The target is a putative pre-16S rRNA nuclease from Gammaproteobacteria. The site addressed by this nanobody (VHH) comprises an acidic helix with exposed hydrophobic side chains, the end of a second helix, and the loops that follow both.

Target sequence: MNNYFLLGIDYGQKKSGLAIGQSITKSCRPLKIIYNNLLDEIEATVLEWDIKIIIIGYPEYKKEGKIQKKIKLLSEEIKTRINNQIKIILHNEALTSEMAKSKFKEMRNKGLTKKKLSDYDDISASIILQSWVNENIID

Starting nanobody: DVQLVESGGGVVQPGGSLRLSCVASGYPVSSLAFGWYRQAPGKEREKVAHIFHSGSTYYADSAKGRFTISRDESKNTVYLQMNSLRPEDTAAYYCRALRFRPVRRYWGQGTLVTVSS

Structure prediction before any mutation:
Amino acid sequence: MNNYFLLGIDYGQKKSGLAIGQSITKSCRPLKIIYNNLLDEIEATVLEWDIKIIIIGYPEYKKEGKIQKKIKLLSEEIKTRINNQIKIILHNEALTSEMAKSKFKEMRNKGLTKKKLSDYDDISASIILQSWVNENIID
Amino acid sequence: DVQLVESGGGVVQPGGSLRLSCVASGYPVSSLAFGWYRQAPGKEREKVAHIFHSGSTYYADSAKGRFTISRDESKNTVYLQMNSLRPEDTAAYYCRALRFRPVRRYWGQGTLVTVSS
Repeated sequence: MNNYFLLGIDYGQKKSGLAIGQSITKSCRPLKIIYNNLLDEIEATVLEWDIKIIIIGYPEYKKEGKIQKKIKLLSEEIKTRINNQIKIILHNEALTSEMAKSKFKEMRNKGLTKKKLSDYDDISASIILQSWVNENIID
Repeated sequence: DVQLVESGGGVVQPGGSLRLSCVASGYPVSSLAFGWYRQAPGKEREKVAHIFHSGSTYYADSAKGRFTISRDESKNTVYLQMNSLRPEDTAAYYCRALRFRPVRRYWGQGTLVTVSS
């Protein structure tokens, strides 16, 4: 298995979460919450880590609406601005916000994060990314 | 704090070659990511190539097979080797560096490339 990095994105209109994962360890972690200039921050992350795969959470359980269209637009903007060869996957987001909150509370109870409960978008991104990695990166 | 100086532009006939240089000061090139962009008259600036912090490379479709980005850590310089030049490659070419932690972007002043017979 070659060692490469992956980027997870939990897209939101007001803020988005980023997470990073590594293929060889299969470990994913929250990276940051982005309030402004999302494309610039994605580009910087891709260029710093040499990201090979981007996983964007996609809520397929809803009828296609405004958020799904914005996620598809984001995918095209990443290809246009950064590189048209980067692999971008829209991953079915089966997790609810309650699952993300539960994971966040577990992390706080174990002393793994000191973030406020309202600031879990990057944790949500890491859950999305970890879900894809567990399903698709097989040793 | 990072300064970028491009050079190597000029006038060349179709089919010719040029090598652009971007000399960085204030930070080692091995710790930066670099891109070459171009802007033709009346058009928006577009990405041509970039080199990742890791050393991997990317090329826009218009540049693949003709252009090569590279870096030389001993000279703190990034190059764009441009072969098989076409009139459509006529533009101002800009070097961009990206520094991490904190994220900062730096642009050179540009160097002009003209491809005409």

All structures and effects on binding are computed predictions, with no experimental measurement behind them. Residues are numbered sequentially along each chain, not by an antibody scheme. Each variant is compared with the parent sequence, meaning the best design up to that point.

## Variant 1: positions 96 and 100

Changing arginine 96 to lysine and phenylalanine 100 to aspartate, both in CDR3, reduces predicted binding. In the parent sequence, Arg96 forms a salt bridge with target Glu43, and Phe100 rests against target Leu47 and Glu48. The variant cannot be placed reliably on the target. A carboxylate beside Glu48 is a plausible cause, although the two replacements are not separated.

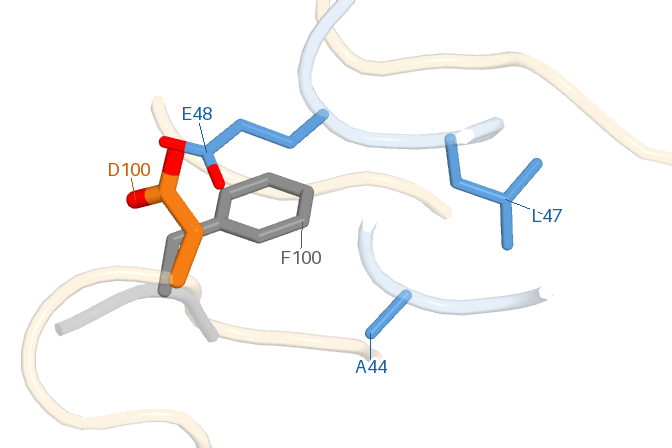
Phenylalanine 100 (gray, old) to aspartate (orange, new), overlaid on the parent pose near target Ala44, Leu47 and Glu48 (blue). Each close-up shows one of several predicted models, with close polar atoms joined by dashes; only those that persist from model to model count as bonds in the text.

## Variant 2: position 100

Phenylalanine 100 to asparagine, made alone, is inferior by the score. No dependable binding orientation emerges. Since asparagine is neutral, losing the ring that covers target Leu47 appears harmful even without an added negative charge.

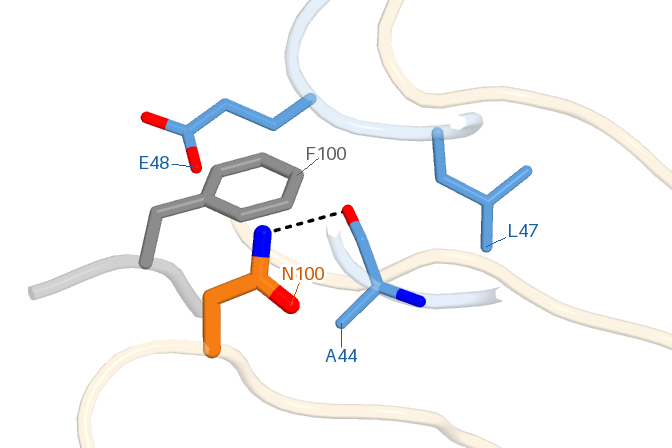
Phenylalanine 100 to asparagine, with target Ala44, Leu47 and Glu48.

## Variant 3: positions 54 and 58

In CDR2, serine 54 to alanine with tyrosine 58 to histidine is predicted to destabilize the complex. The original Ser54 only grazes target Asp50, whereas Tyr58 lies against target Asn83 and Gln85. The smaller histidine may cover that loop less well, but the variant's placement is uncertain and either replacement could contribute.

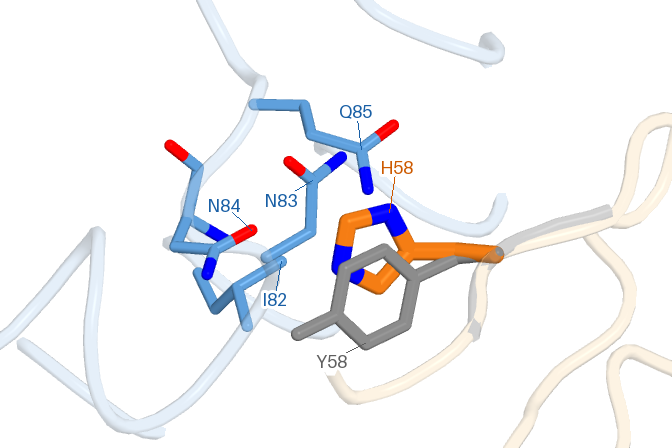
Tyrosine 58 to histidine, overlaid on the parent pose beside target Ile82, Asn83, Asn84 and Gln85.

## Variant 4: positions 52 and 98

Predicted binding is reduced by phenylalanine 52 to glutamate together with leucine 98 to threonine. In the parent sequence, Phe52 of CDR2 contacts target Leu47 and Asp50, and Leu98 of CDR3 contacts target Ala44. The variant yields no convincing complex, perhaps because it gives up hydrophobic surface and brings an acid toward Asp50.

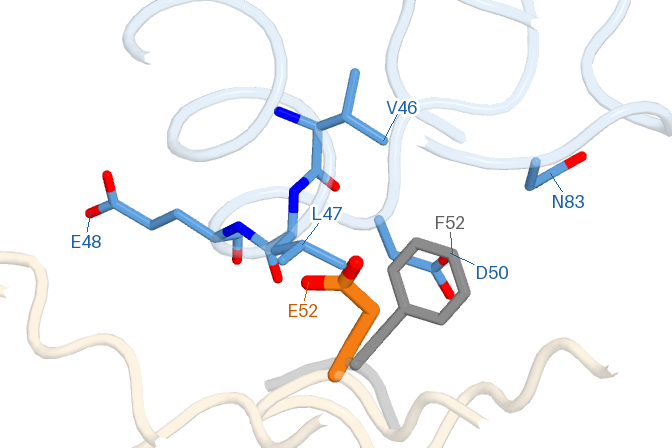
Phenylalanine 52 to glutamate, overlaid on the parent pose near target Val46, Leu47, Glu48, Asp50 and Asn83.

## Variant 5: position 58

The single replacement of tyrosine 58 to isoleucine reduces predicted binding, so the starting design remains the parent sequence. The new contacts cannot be assigned with confidence. A branched aliphatic side chain may suit the target's polar Asn83 and Gln85 less well than a flat ring bearing a hydroxyl.

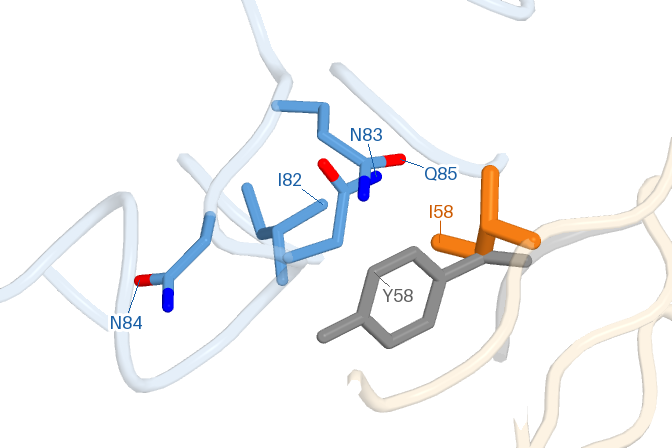
Tyrosine 58 to isoleucine, with target Ile82, Asn83, Asn84 and Gln85.

## Variant 6: position 50

Histidine 50 to glutamate, in CDR2, greatly improves predicted binding and is carried forward. Both side chains lie against target Leu47, and binder Tyr58 gains a hydrogen bond to target Asn84. Glu50 also sits close to target Glu43, a pairing of like charges that would normally be unfavorable. The contacts therefore do not readily explain so large a gain.

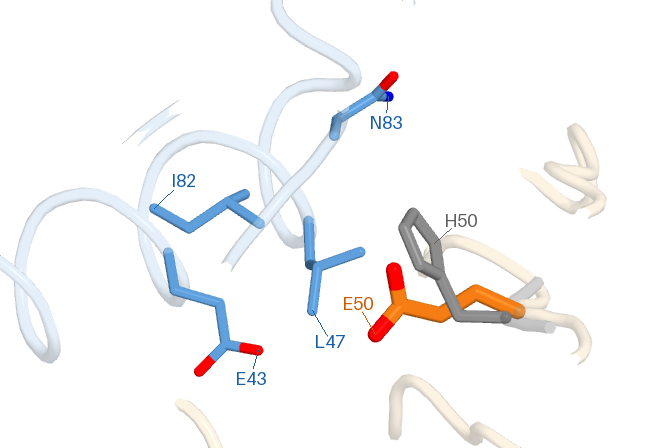
Histidine 50 to glutamate, with target Glu43, Leu47, Ile82 and Asn83.

## Variant 7: positions 58 and 59

With tyrosine 58 to asparagine and tyrosine 59 to isoleucine, predicted binding is essentially unchanged, and neither is kept. Asn58 only brushes target Asn83 and Gln85 and lacks the hydrogen bond to Asn84, while binder position 59 loses its backbone hydrogen bond to Gln85. Binder Glu50 is no longer close to target Glu43, which may offset these losses. Alternatively, the loop contacts may matter little in this parent sequence.

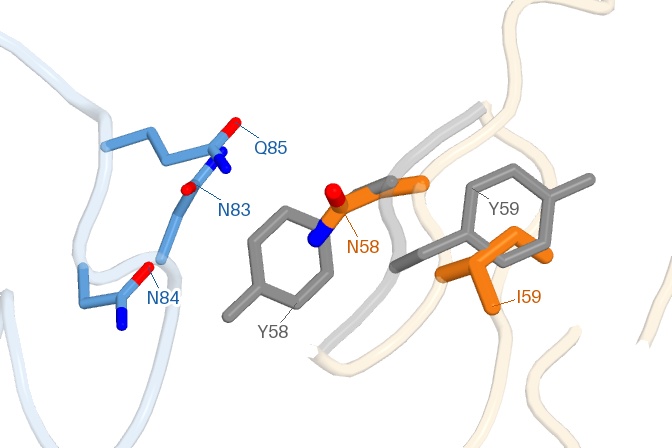
Tyrosine 58 to asparagine and tyrosine 59 to isoleucine, with target Asn83, Asn84 and Gln85.

## Variant 8: position 100

Phenylalanine 100 to asparagine, now in the Glu50 background, is far inferior by the score. The parent's ring spans target Ala44, Leu47 and Glu48, and without it the nanobody has no well-defined position. As in variant 2, a small amide seems a poor substitute on this face of the helix.

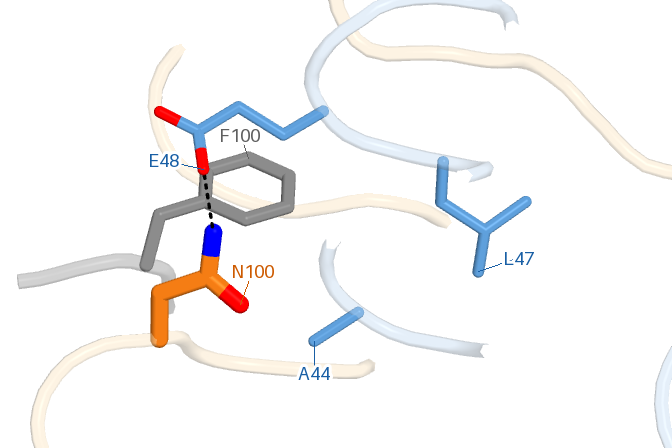
Phenylalanine 100 to asparagine, beside target Ala44, Leu47 and Glu48.

## Variant 9: positions 52 and 105

Combining phenylalanine 52 to lysine with arginine 105 to serine is predicted to destabilize the complex strongly. Phe52 had covered target Val46, Leu47 and Asp50. Lys52 still touches Leu47, hydrogen-bonds to its backbone and forms a salt bridge with Asp50. In CDR3, Ser105 hydrogen-bonds to target Asp40 but lacks the arginine's salt bridge to Glu43.

Binder framework residues Tyr37 and Lys47 gain contacts with target Arg81 and Ile82, respectively. However, binder Ala33 loses target Leu47, and binder His53 loses its backbone hydrogen bond to Leu47 and its packing against Glu48. The new polar bonds apparently do not make up for disturbed packing along the helix.

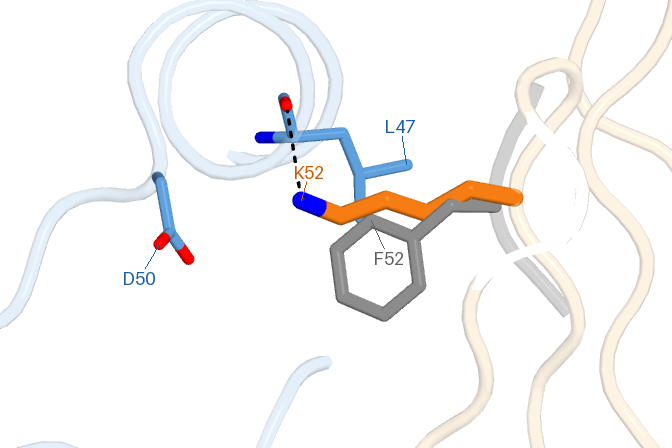
Phenylalanine 52 to lysine near target Leu47 and Asp50, with the parent overlaid on the new pose.

## Variant 10: positions 54, 56 and 96

Serine 54 to tyrosine, serine 56 to proline and arginine 96 to glutamine together reduce predicted binding sharply. In the parent sequence, both serines hydrogen-bond to target Asp50, and Arg96 pairs with target Glu43. No reliable complex is obtained. Proline cannot donate a hydrogen bond and glutamine has no charge, so two anchoring points may be lost at once.

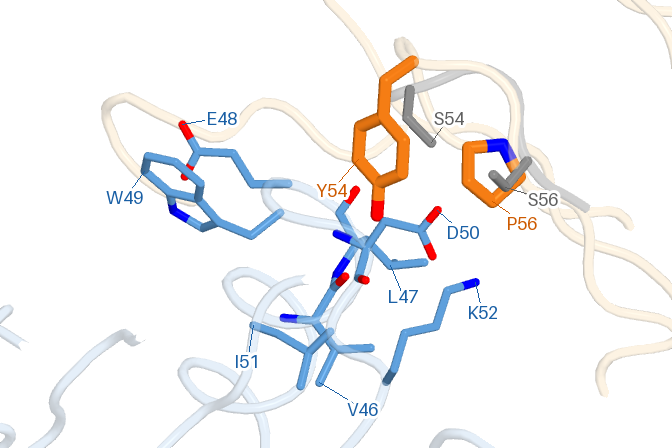
Serine 54 to tyrosine and serine 56 to proline, overlaid on the parent pose along target Val46 through Lys52.

## Variant 11: positions 50, 52 and 59

A variant carrying glutamate 50 to phenylalanine, phenylalanine 52 to tyrosine and tyrosine 59 to serine is markedly inferior by the score. Phe50 reaches target Ile82 as well as Leu47, and Tyr52 retains the ring contacts while adding a hydrogen bond to target Asn83. Ser59 loses the backbone bond to target Gln85, and binder Tyr58 lets go of Asn84 and Gln85. Given variant 6, removal of Glu50 is a reasonable suspect, though it is not isolated here.

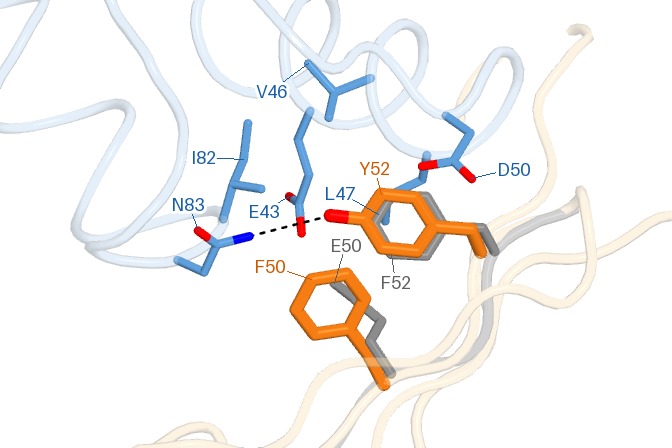
Phenylalanine 52 to tyrosine and glutamate 50 to phenylalanine, with target Glu43, Val46, Leu47, Asp50, Ile82 and Asn83.

## Variant 12: position 33

Alanine 33 to valine, in CDR1, greatly reduces predicted binding. The alanine methyl group sits against target Leu47, whereas the valine variant finds no clear binding arrangement. There is probably too little room here for a branched side chain.

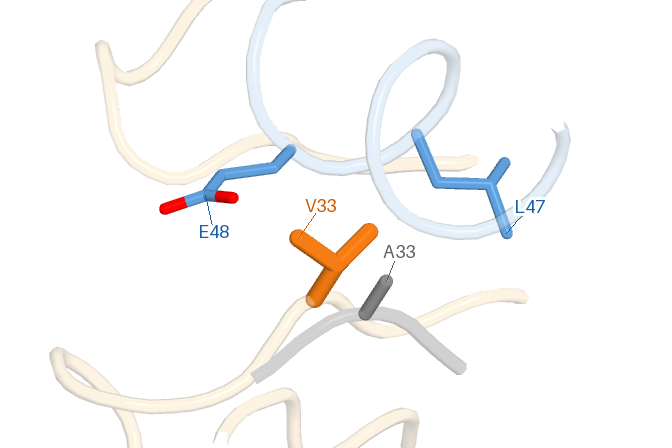
Alanine 33 to valine, with target Leu47 and Glu48.

## Variant 13: positions 54, 56 and 100

Serine 54 to threonine, serine 56 to proline and phenylalanine 100 to asparagine are jointly predicted to destabilize the complex severely. They alter both serines bonded to target Asp50 and remove the ring over target Leu47, leaving the interface unresolved. Asn100 alone causes a large loss in variant 8, so little can be inferred about the other two replacements.

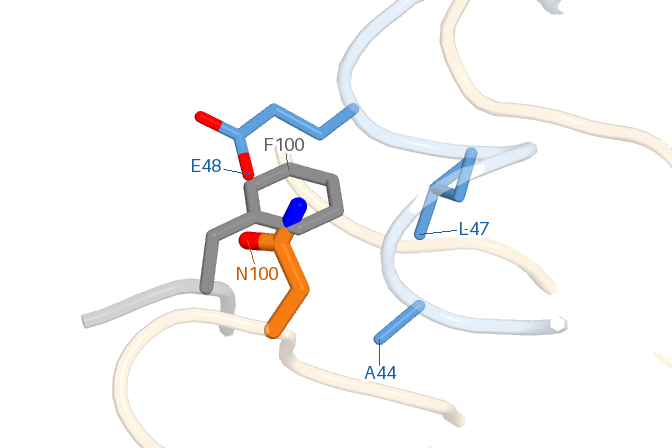
Phenylalanine 100 to asparagine, near target Ala44, Leu47 and Glu48.

## Variant 14: positions 54 and 105

Serine 54 to leucine with arginine 105 to histidine improves predicted binding, and both enter the parent sequence. Leu54 trades the serine's side-chain hydrogen bond for packing against target Trp49 and Asp50. The backbones of binder Leu54, Gly55 and Ser56 now hydrogen-bond to Asp50, and binder His53 bonds to the backbone of target Glu48.

His105 merely skims target Asp40, Glu43 and Arg81, giving up the arginine's salt bridge, and binder Tyr58 loses its bond to target Asn84. The gain most plausibly comes from the closer fit of CDR2 around Asp50.

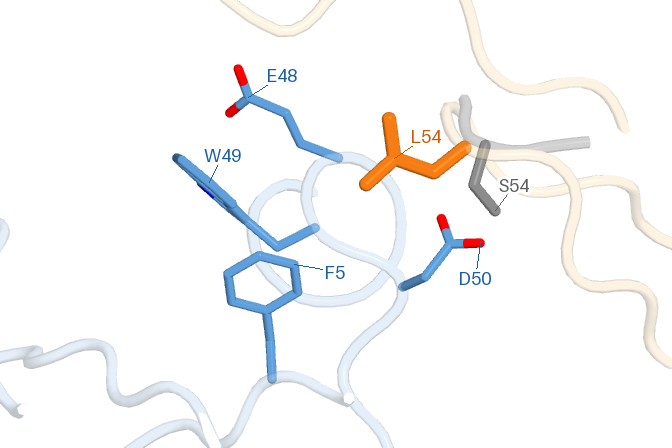
Serine 54 to leucine, with target Phe5, Glu48, Trp49 and Asp50.

## Variant 15: position 105

Reverting histidine 105 to arginine leaves predicted binding about the same, and the parent sequence keeps histidine. Arg105 regains its contacts with target Asp40 and its salt bridge to Glu43, while binder Leu98 loses contact with Glu43. That salt bridge seems to bring little net benefit, which points to Leu54 as the source of the gain in variant 14.

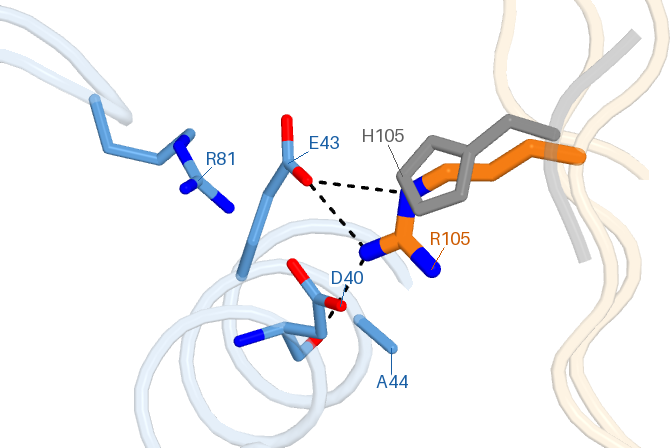
Histidine 105 to arginine, with target Asp40, Glu43, Ala44 and Arg81.

## Variant 16: positions 52, 59 and 105

The combination of phenylalanine 52 to tryptophan, tyrosine 59 to asparagine and histidine 105 to arginine is superior by the score, and all three are kept. Trp52 retains contact with target Val46, Leu47 and Asp50 and extends to Ile82, bridging the two helices. Asn59 loses the backbone hydrogen bond to target Gln85 and stays only marginally in contact. Arg105 forms salt bridges with target Asp40 and Glu43, although it approaches the target's like-charged Arg81.

Because arginine alone makes little difference in variant 15, the larger ring is the likeliest contributor, but no variant tests it separately.

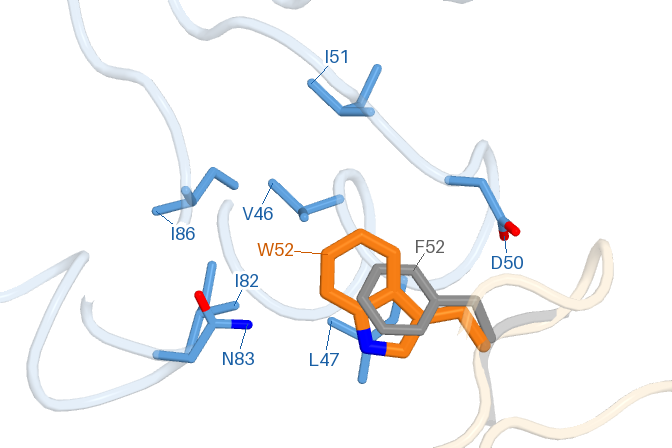
Phenylalanine 52 to tryptophan, with target Val46, Leu47, Asp50, Ile51, Ile82, Asn83 and Ile86.

## The resulting design

Variant 16 is the best design overall, with predicted binding greatly improved over the start and a confidently modelled interface. Its net replacements are histidine 50 to glutamate, phenylalanine 52 to tryptophan, serine 54 to leucine and tyrosine 59 to asparagine, all in CDR2.

Final sequence: DVQLVESGGGVVQPGGSLRLSCVASGYPVSSLAFGWYRQAPGKEREKVAEIWHLGSTYNADSAKGRFTISRDESKNTVYLQMNSLRPEDTAAYYCRALRFRPVRRYWGQGTLVTVSS

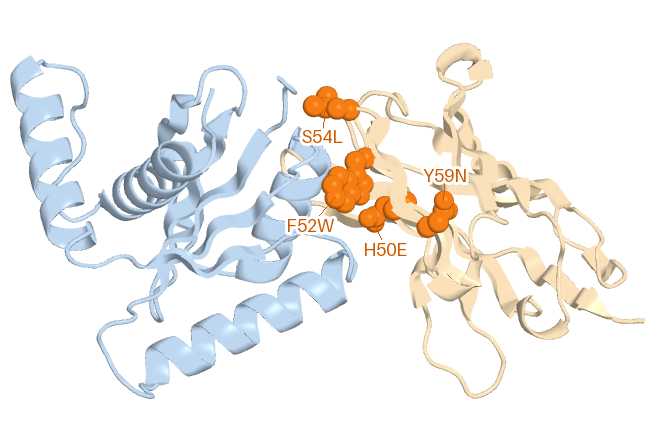
The final complex, with the target pale blue, the binder pale orange and side chains that differ from the start as orange spheres.

## What this target wants from a binder

The predictions favor close hydrophobic packing around target Leu47. The binder supplies it with a small alanine at 33, a large aromatic ring at 52, leucine at 98 and phenylalanine at 100. Glutamate is strongly preferred to histidine at binder position 50, for reasons the contacts leave unclear.

Around this core, the favored designs hold target Asp50 with the CDR2 backbone and Ser56, while Leu54 lies against target Trp49. Binder Arg96 and Arg101 pair with target Glu43 and Glu48, though neither is tested alone. Binder position 105 accepts arginine or histidine, and position 59 appears tolerant.

The predictions argue against valine at 33, small polar residues at 100 and isoleucine at 58. On the weaker evidence of combined replacements, they also disfavor a charged side chain at 52 and proline at 56. Added salt bridges and hydrogen bonds are not expected to help if they come at the cost of packing around target Leu47.